# A nanobody against a Mycoplasma YigZ family protein

Target, a YigZ family protein from Mycoplasma: MFELIIKKSTFIAFAYEVTSKSQVSEINQELWKLHPKAKHICYAYLIFENGRLEEKGDDNSEPKGSAGIPLLNLLKIQKRQNIAVFVIRYFGGILLGKNKLPGAYIKTASGALKILDNKL

Starting nanobody (VHH): QVQLQESGGGLVQAGGSLRLSCAASGGVSSLKNMAWFRQAPGKAREFAAGIIIVVKSTDYEDSVKGRFTISRDNAKNTMYLQMNSLKPEDTAVYYCAATEIFLPEPKPGKDSFDYWGKGTQVTVSS

In silico complex, binder last:
């Protein structure tokens, strides 16, 4: 887990090695059960499944392209394989603005990815 | 109801190895997280190693990292702890623990686990 507070919003990230989209779907469902009051849970993955590369960035209800797509690009830039990253946001009452959201998601996810690397 | 049964404990000389097993039965498809805890004489029960079942993500207490390896065989519903380079300080009763609540990190506190085995004694002689 890696956590940041930015403009009173709390961002919490988790990263996992994954081998299937169903694992990502299960984690997303369980994270919503654990964090039912979160404003957003955004994620991205790169998975080699059934001989194909599957990729996704999910913005949830954030503005289009402001969370999930930046997270997916982070995974690609770092040349990750079989990784999913999740970022949970609790809104803190101060708007970050459209231009600041990608940076908040990327910074929090990078922290979780570094923690995962130290375990591998 | 979930039941956990540990096996594989025993007496071993320092530098040796043991492999612990924890067989789970009853309601096992609902389990989300499993862990090994240990309790040395006169001390609190402490986390040793943990695993998130859906992704097999693992973590370890610092004193065992690099020497212990947790794993799980999903087909057999059995968790393992491979313990190498054992030290007298590893002497403890080792407990298997499980929960049906998803814990997003494999290193949670003991209060996060609902099901416990009876424990297996590991004794490492100097």
């Amino acid at each position: 887990m890696f956590e940041l507070i930015i403009k009173k919003s709390t961002f919490i990230a988790f990263a996992y090695e994954v081998t299937s989209k169903s694992q990502v779907s299960e984690i997303n469902q369980e994270l919503w059960k654990l964090h039912p009051k979160a404003k957003h849970i955004c994620y991205a993955y790169l998975i080699f499944e059934n001989g194909r590369l599957e990729e996704k960035g999910d913005d949830n209800s954030e503005p289009k392209g402001s969370a999930g797509i930046p997270l997916l690009n982070l995974l690609k830039i770092q040349k990750r394989q079989n990784i999913a990253v999740f970022v949970i946001r609790y809104f803190g009452g101060i708007l970050l603005g459209k231009n600041k959201l990608p940076g908040a998601y990327i910074k929090t996810a990078s922290g979780a990815l570094k923690i995962l690397d130290n375990k591998l | 109801q979930v039941q956990l049964q540990e096996s594989g404990g025993g007496l071993v000389q320092a530098g040796g190895s043991l492999r612990l097993s924890c067989a789970a039965s009853g309601g096992v498809s609902s389990l989300k997280n499993m862990a090994w805890f240990r309790q040395a004489p006169g001390k609190a029960r402490e986390f040793a190693a943990g695993i998130i079942i859906v992704v097999k993500s693992t973590d370890y207490e610092d004193s065992v990292k690099g020497r212990f390896t947790i794993s799980r065989d999903n087909a057999k519903n059995t968790m393992y702890l491979q313990m190498n380079s054992l030290k007298p300080e590893d002497t403890a009763v080792y407990y298997c623990a499980a929960t049906e609540i998803f814990l997003p990190e494999p290193k949670p506190g003991k209060d996060s686990f609902d099901y416990w085995g009876k424990g297996t004694q590991v004794t490492v002689s100097s």

The target site combined a helical face (Gln23, Glu26, Ile27, Glu30, Leu31, Leu34) with strand residues including Phe14 and Tyr16, and the loop residues Met1, Val18 and Lys119. The binder met the helical glutamates with CDR1, the region around Gln23 with CDR2, and a largely hydrophobic patch with CDR3. Numbering runs sequentially along each chain, not by an antibody scheme.

All structures and binding changes here were computed, not measured. Each trial mutated the template, meaning the best design up to that point.

## CDR3 and the hydrophobic patch

Trial 1 made Asp114→Lys at a CDR3 position with no steady hold on the target. Following this mutation, the binder was predicted to bind more strongly, and it became the template. Lys114 made no lasting contact either, so contacts did not explain the gain.

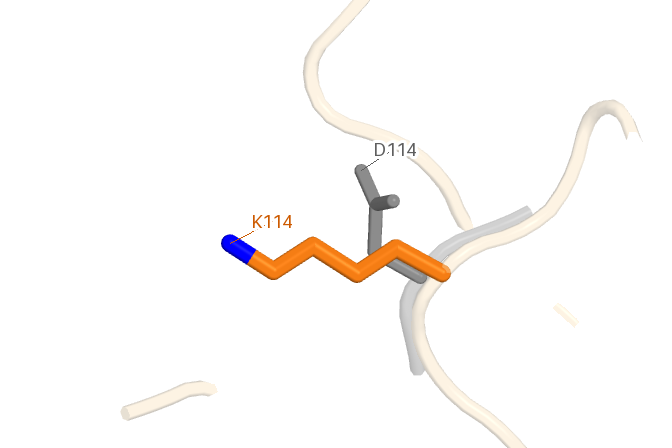
Asp114→Lys, with no target residue near enough to draw; close-ups show old side chains in gray, new ones in orange and target residues in blue. Each close-up shows one of several predicted models, with close polar atoms joined by dashes; the text follows the consensus of the predictions, so the two can differ.

Trial 2 made Phe102→Leu/Pro104→Gly. Phe102 had lain against the target's Ile27, Glu30, Leu31 and Leu34, while Pro104 touched Phe14 and Leu34 and hydrogen-bonded through its backbone to Tyr16. The predicted verdict was greatly reduced binding. The variant could not be placed reliably on the target. A smaller hydrophobic surface and a looser loop were both plausible causes.

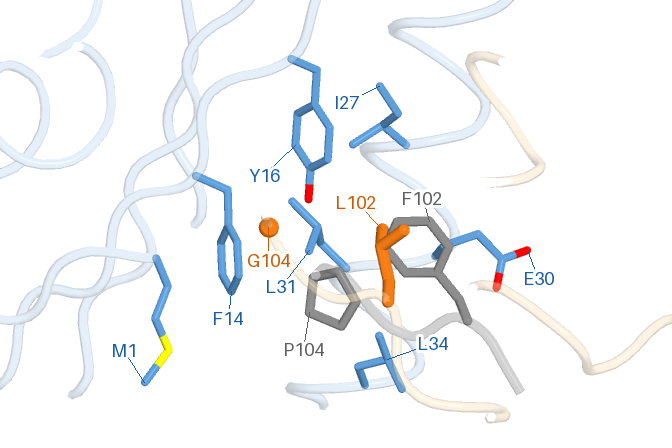
Phe102→Leu/Pro104→Gly, with target residues including Phe14, Tyr16, Ile27 and Leu34.

Trial 3 made Asp59→Ala/Phe102→Ile/Glu105→Gln. Besides the ring on the helix, this altered CDR2's Asp59, salt-bridged to the target's Lys119, and CDR3's Glu105, which touched Met1 and Phe14 and hydrogen-bonded to the Met1 backbone. The computed effect on binding, judged against the template, was a large reduction. No dependable pose emerged, and the lost ring could not be separated from the lost charges.

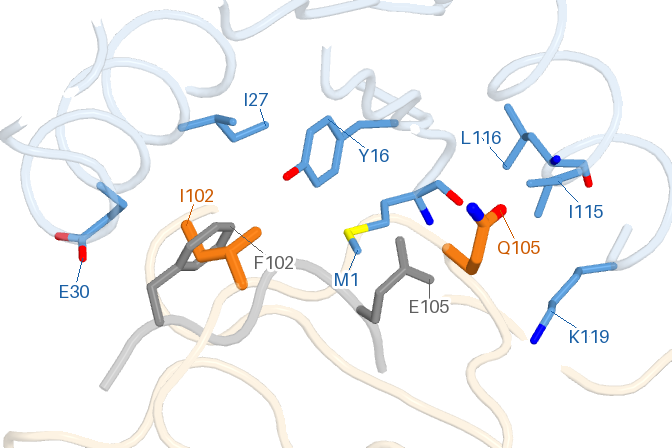
Phe102→Ile/Glu105→Gln, with target residues including Met1, Tyr16, Ile27 and Lys119.

## CDR2, CDR3 and the helix–strand junction

Trial 4 made Lys56→Asn/Pro108→Met, in CDR2 and CDR3, where neither residue had consistently touched the target. The resulting binder was expected to bind more strongly, and both mutations were carried forward. The new residues also lacked steady contacts, leaving the gain unexplained.

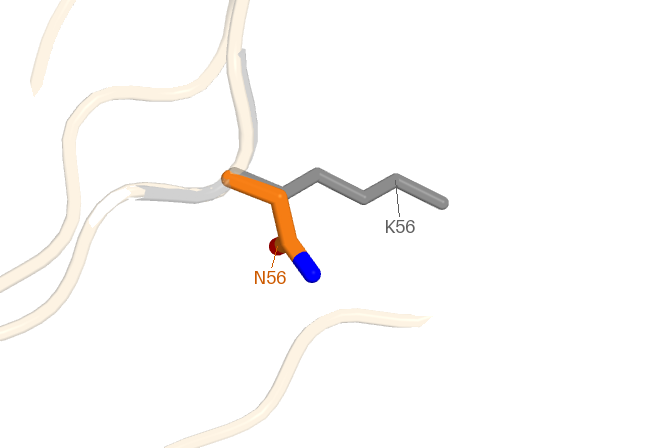
Lys56→Asn, with no target residue close enough to show.

Trial 5 made Val54→Leu/Pro104→Leu, replacing the proline beside the target's Phe14 and a CDR2 valine that touched Gln23, Glu26 and Ile27, with a backbone hydrogen bond to Gln23. The modelled verdict was much weaker binding. Both leucines kept the backbone bonds and most of the packing, but the binder's Lys32 lost its salt bridges to Glu26 and Glu30. The binder may have shifted on the helix.

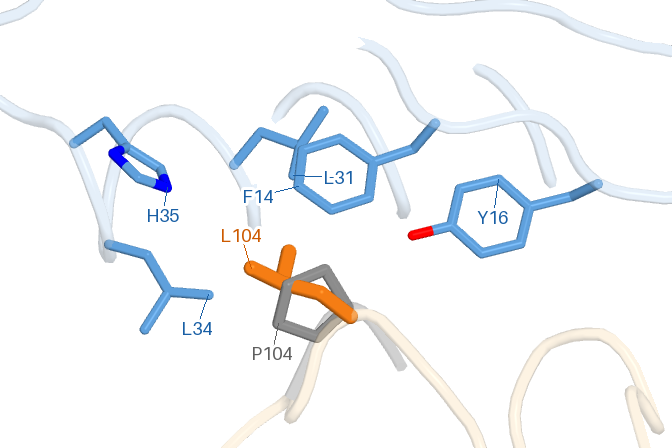
Pro104→Leu, with target Phe14, Tyr16, Leu31, Leu34 and His35.

Trial 6 made Ile52→Glu/Asp59→Gly in CDR2. Ile52 had grazed the target's Tyr16, and Asp59 had paired with Lys119. The predicted effect was a large reduction in binding. Neither replacement held a contact, and the binder's Glu105 left Phe14. Losing the salt bridge, or placing a charge at a hydrophobic position, could have been responsible.

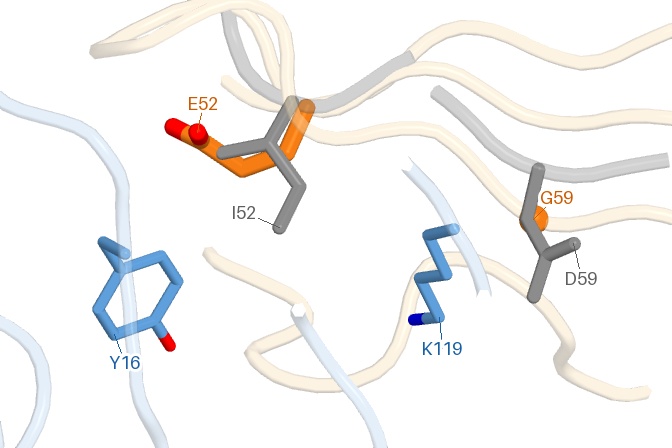
Ile52→Glu/Asp59→Gly, with target Tyr16 and Lys119.

Trial 7 made Val28→Thr/Val54→Leu/Val55→Ile. Val28 in CDR1 had no steady contact, Val54 sat against the target's Gln23, Glu26 and Ile27, and Val55 touched only Gln23 in this template. Following these mutations, the binder was predicted to bind more strongly, and it became the template. Leu54 retained the valine's contacts, Ile55 reached Tyr16 and Ile27 as well as Gln23, and Thr28 stayed clear. Slightly larger aliphatic side chains may have filled the junction better, although no mutation was isolated. The binder's Lys32 and Phe102 gave up packing against Glu30 and Leu31, respectively. Leu54's presence here shifted suspicion in trial 5 toward Leu104.

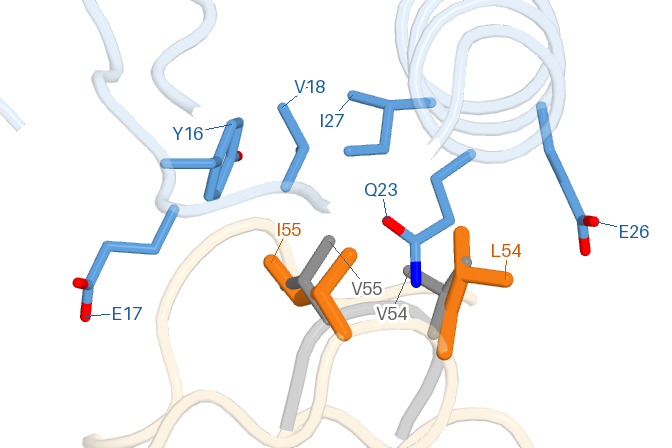
Val54→Leu/Val55→Ile, with target residues including Tyr16, Gln23, Glu26 and Ile27.

Trial 8 made Pro104→Val alone, at the position touching the target's Phe14, Tyr16 and Leu34. The computed verdict was reduced binding. Val104 kept Phe14 and the backbone bond to Tyr16 but lost Leu34. The binder's Glu105 traded packing on Met1 for a salt bridge to Lys119, and Lys32 lost both glutamates. Proline's ring restricts the backbone, so it probably held CDR3 in a shape that seated the whole binder.

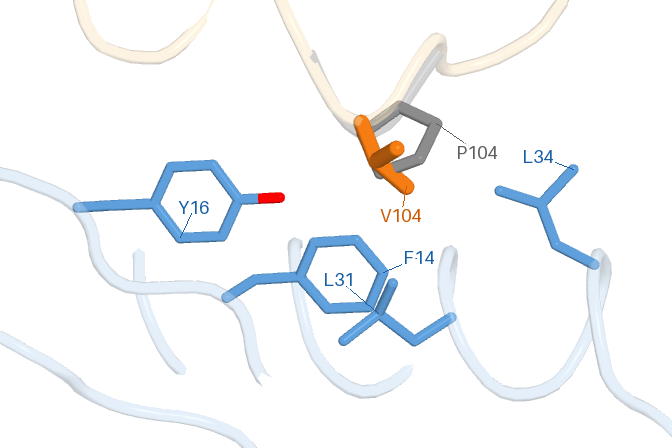
Pro104→Val, with target Phe14, Tyr16, Leu31 and Leu34.

Trial 9 made Ile52→Val/Ile55→Phe/Thr58→Asp in CDR2. Ile55 had nestled among the target's Tyr16, Gln23 and Ile27, while Ile52 and Thr58 only brushed Tyr16 and Lys119, respectively. The modelled effect was a steep drop in binding. The pose became uncertain. A rigid ring may have fitted poorly at 55, though the other mutations could have contributed.

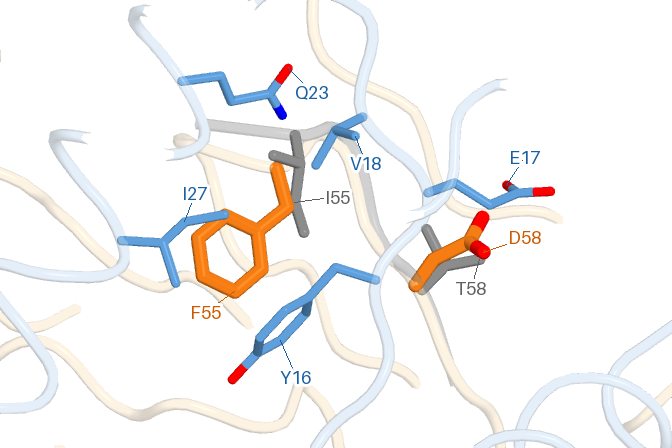
Ile55→Phe/Thr58→Asp, with target Tyr16, Glu17, Val18, Gln23 and Ile27.

## The helical face and the periphery

Trial 10 made Leu54→Asn/Phe102→Tyr. Both old side chains had touched the target's Ile27, with Leu54 also against Gln23 and Glu26, and Phe102 against Glu30. This binder was predicted to bind far more weakly. Asn54 hydrogen-bonded to Glu26 but lost the Gln23 bond, while Tyr102 hydrogen-bonded to Tyr16 and touched Glu30 and Leu34. Neither covered Ile27, suggesting that new polar bonds did not repay the lost hydrophobic packing.

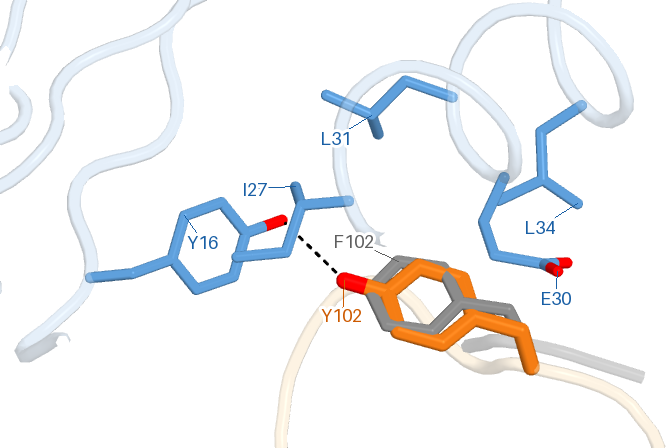
Phe102→Tyr, with target Tyr16, Ile27, Glu30, Leu31 and Leu34.

Trial 11 made Lys32→His/Phe102→Ile/Pro106→Trp. Lys32 had bridged the target's Glu26 and Glu30, Phe102 had rested on Ile27 and Glu30, and Pro106 had skimmed Lys119. The predicted verdict was greatly reduced binding. No trustworthy pose was found. Histidine, shorter than lysine and mostly neutral, seemed a poor partner for the glutamates, but the CDR3 changes were suspects too.

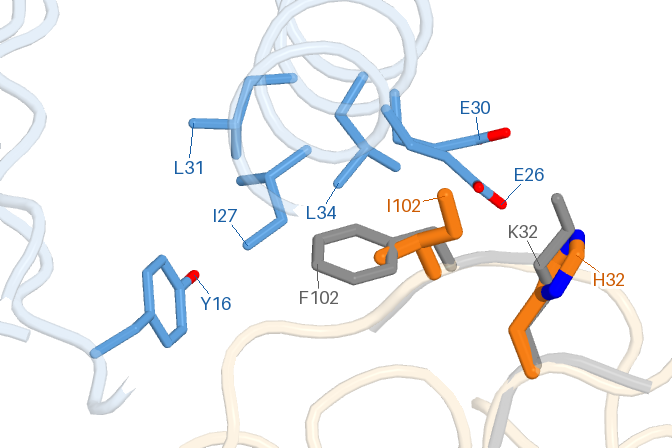
Lys32→His/Phe102→Ile laid onto the template's pose, with target residues including Glu26, Ile27 and Glu30.

Trial 12 made Met108→Arg at a CDR3 position without steady target contact. The computed effect on binding was about neutral, and the template kept Met108. Arginine found no lasting partner either, consistent with a position outside the interface.

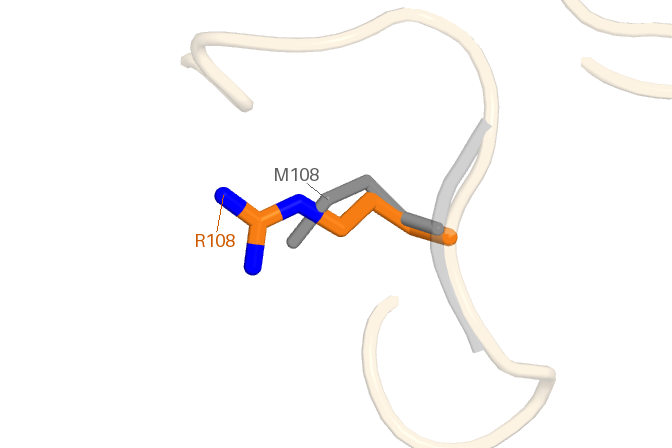
Met108→Arg, with no target residue within drawing range.

## The side chains around Tyr16

Trial 13 made Ile55→Trp/Ile101→Gln. Ile55 had contacted the target's Tyr16, Gln23 and Ile27, and CDR3's Ile101 had lightly touched Leu34. Following these mutations, the binder was expected to bind much more weakly. Trp55 kept the same partners and Gln101 had none, but the binder's Leu54 left Gln23 and Lys32 left Glu26. The bulky indole may have pushed its neighbors off the helix.

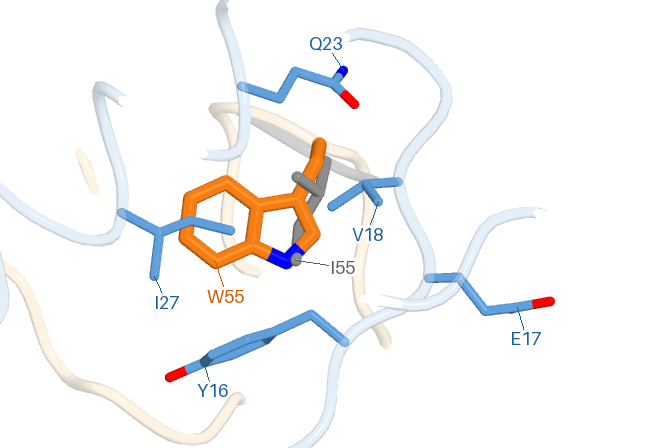
Ile55→Trp, with target Tyr16, Glu17, Val18, Gln23 and Ile27.

Trial 14 made Ile55→Leu/Pro104→Leu, changing CDR2 and CDR3 residues that both contacted the target's Tyr16. The modelled verdict was sharply reduced binding. Each leucine kept its predecessor's partners, yet elsewhere the binder's Lys32 lost Glu26, Leu54 lost Ile27 and Glu105 lost Phe14. This fitted a shape-setting role for the proline, though Leu55 may have shared the cost.

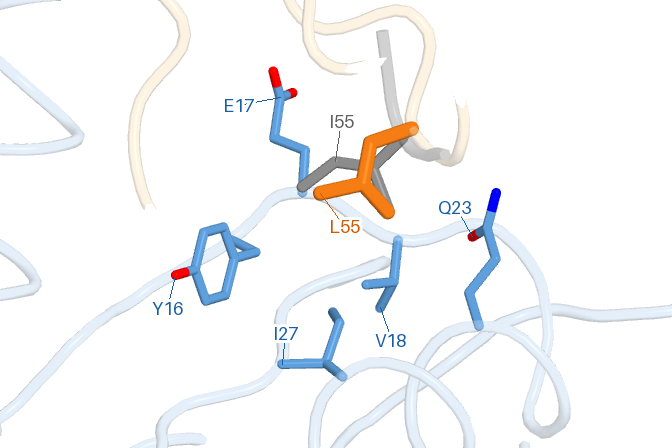
Ile55→Leu, with target Tyr16, Glu17, Val18, Gln23 and Ile27.

Trial 15 made Leu54→Thr/Thr58→Gln/Pro104→Trp. Leu54 had spanned the target's Gln23, Glu26 and Ile27, Thr58 had grazed Lys119, and Pro104 had met Phe14, Tyr16 and Leu34. The predicted effect was a large reduction in binding. Thr54 touched only Glu26, Gln58 held nothing, and Trp104 exchanged Leu34 for Met1. The binder's Phe102 moved from Ile27 to Leu34, Lys32 lost Glu26 and Glu105 lost Phe14. Uncovering Ile27 and reshaping CDR3 probably both mattered.

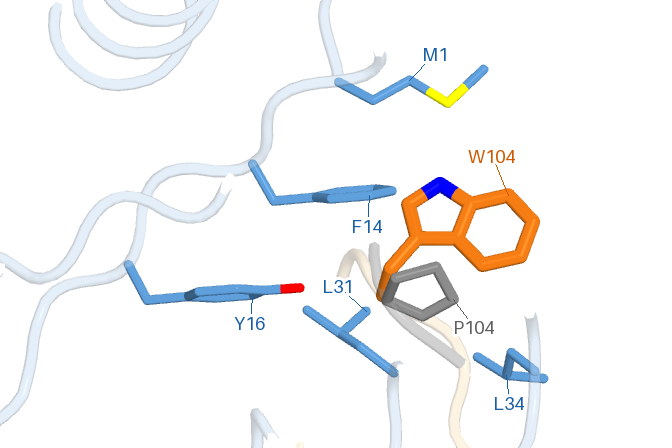
Pro104→Trp, with target Met1, Phe14, Tyr16, Leu31 and Leu34.

Trial 16 made Ile55→Val/Thr58→Ile/Phe102→Asn. Ile55 had occupied the junction by the target's Tyr16, Thr58 lay at the edge by Lys119, and Phe102 covered Ile27 and Glu30. This binder was predicted to bind far more weakly. Its placement was unreliable. Since earlier templates had accommodated Val55, the small, polar Asn102 was a likelier cause.

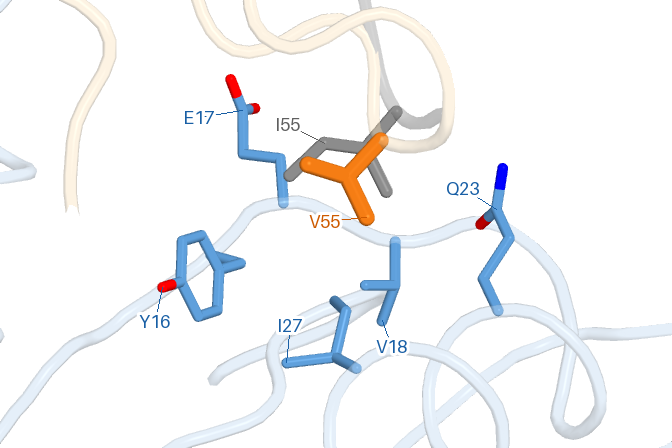
Ile55→Val laid onto the template's pose, with target Tyr16, Glu17, Val18, Gln23 and Ile27.

## What the target wanted

The best design came from trial 7 and carried Val28→Thr/Val54→Leu/Val55→Ile/Lys56→Asn/Pro108→Met/Asp114→Lys. Its interface was modelled with confidence, and its predicted binding far exceeded that of the start.

Final nanobody: QVQLQESGGGLVQAGGSLRLSCAASGGTSSLKNMAWFRQAPGKAREFAAGIIILINSTDYEDSVKGRFTISRDNAKNTMYLQMNSLKPEDTAVYYCAATEIFLPEPKMGKDSFKYWGKGTQVTVSS

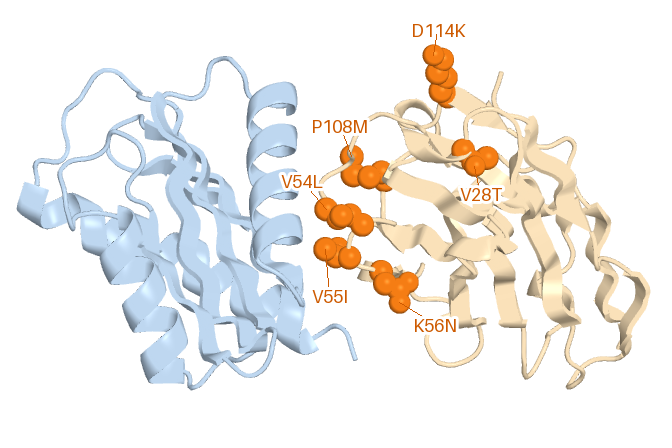
The final complex, with the target pale blue, the binder pale orange and side chains differing from the start as orange spheres.

The predictions favored a long, positive side chain at binder position 32, facing the target's Glu26 and Glu30, and medium aliphatic residues at 54 and 55, best as leucine and isoleucine, around Tyr16, Gln23 and Ile27. They favored phenylalanine at 102 over Ile27, and proline at 104 against Phe14 and Leu34, with backbone hydrogen bonds from 54 to Gln23 and from 104 to Tyr16. Asp59 beside Lys119 and Glu105 beside Met1 completed the interface. Of these preferences, only proline at 104 was tested by a single mutation.

The predictions disfavored replacing Phe102 or Pro104, polar residues at 54, aromatic bulk at 55 and removing the acid at 59. Some gains arose away from the interface, but the safest changes left Ile27 covered and the Lys32 salt bridges intact.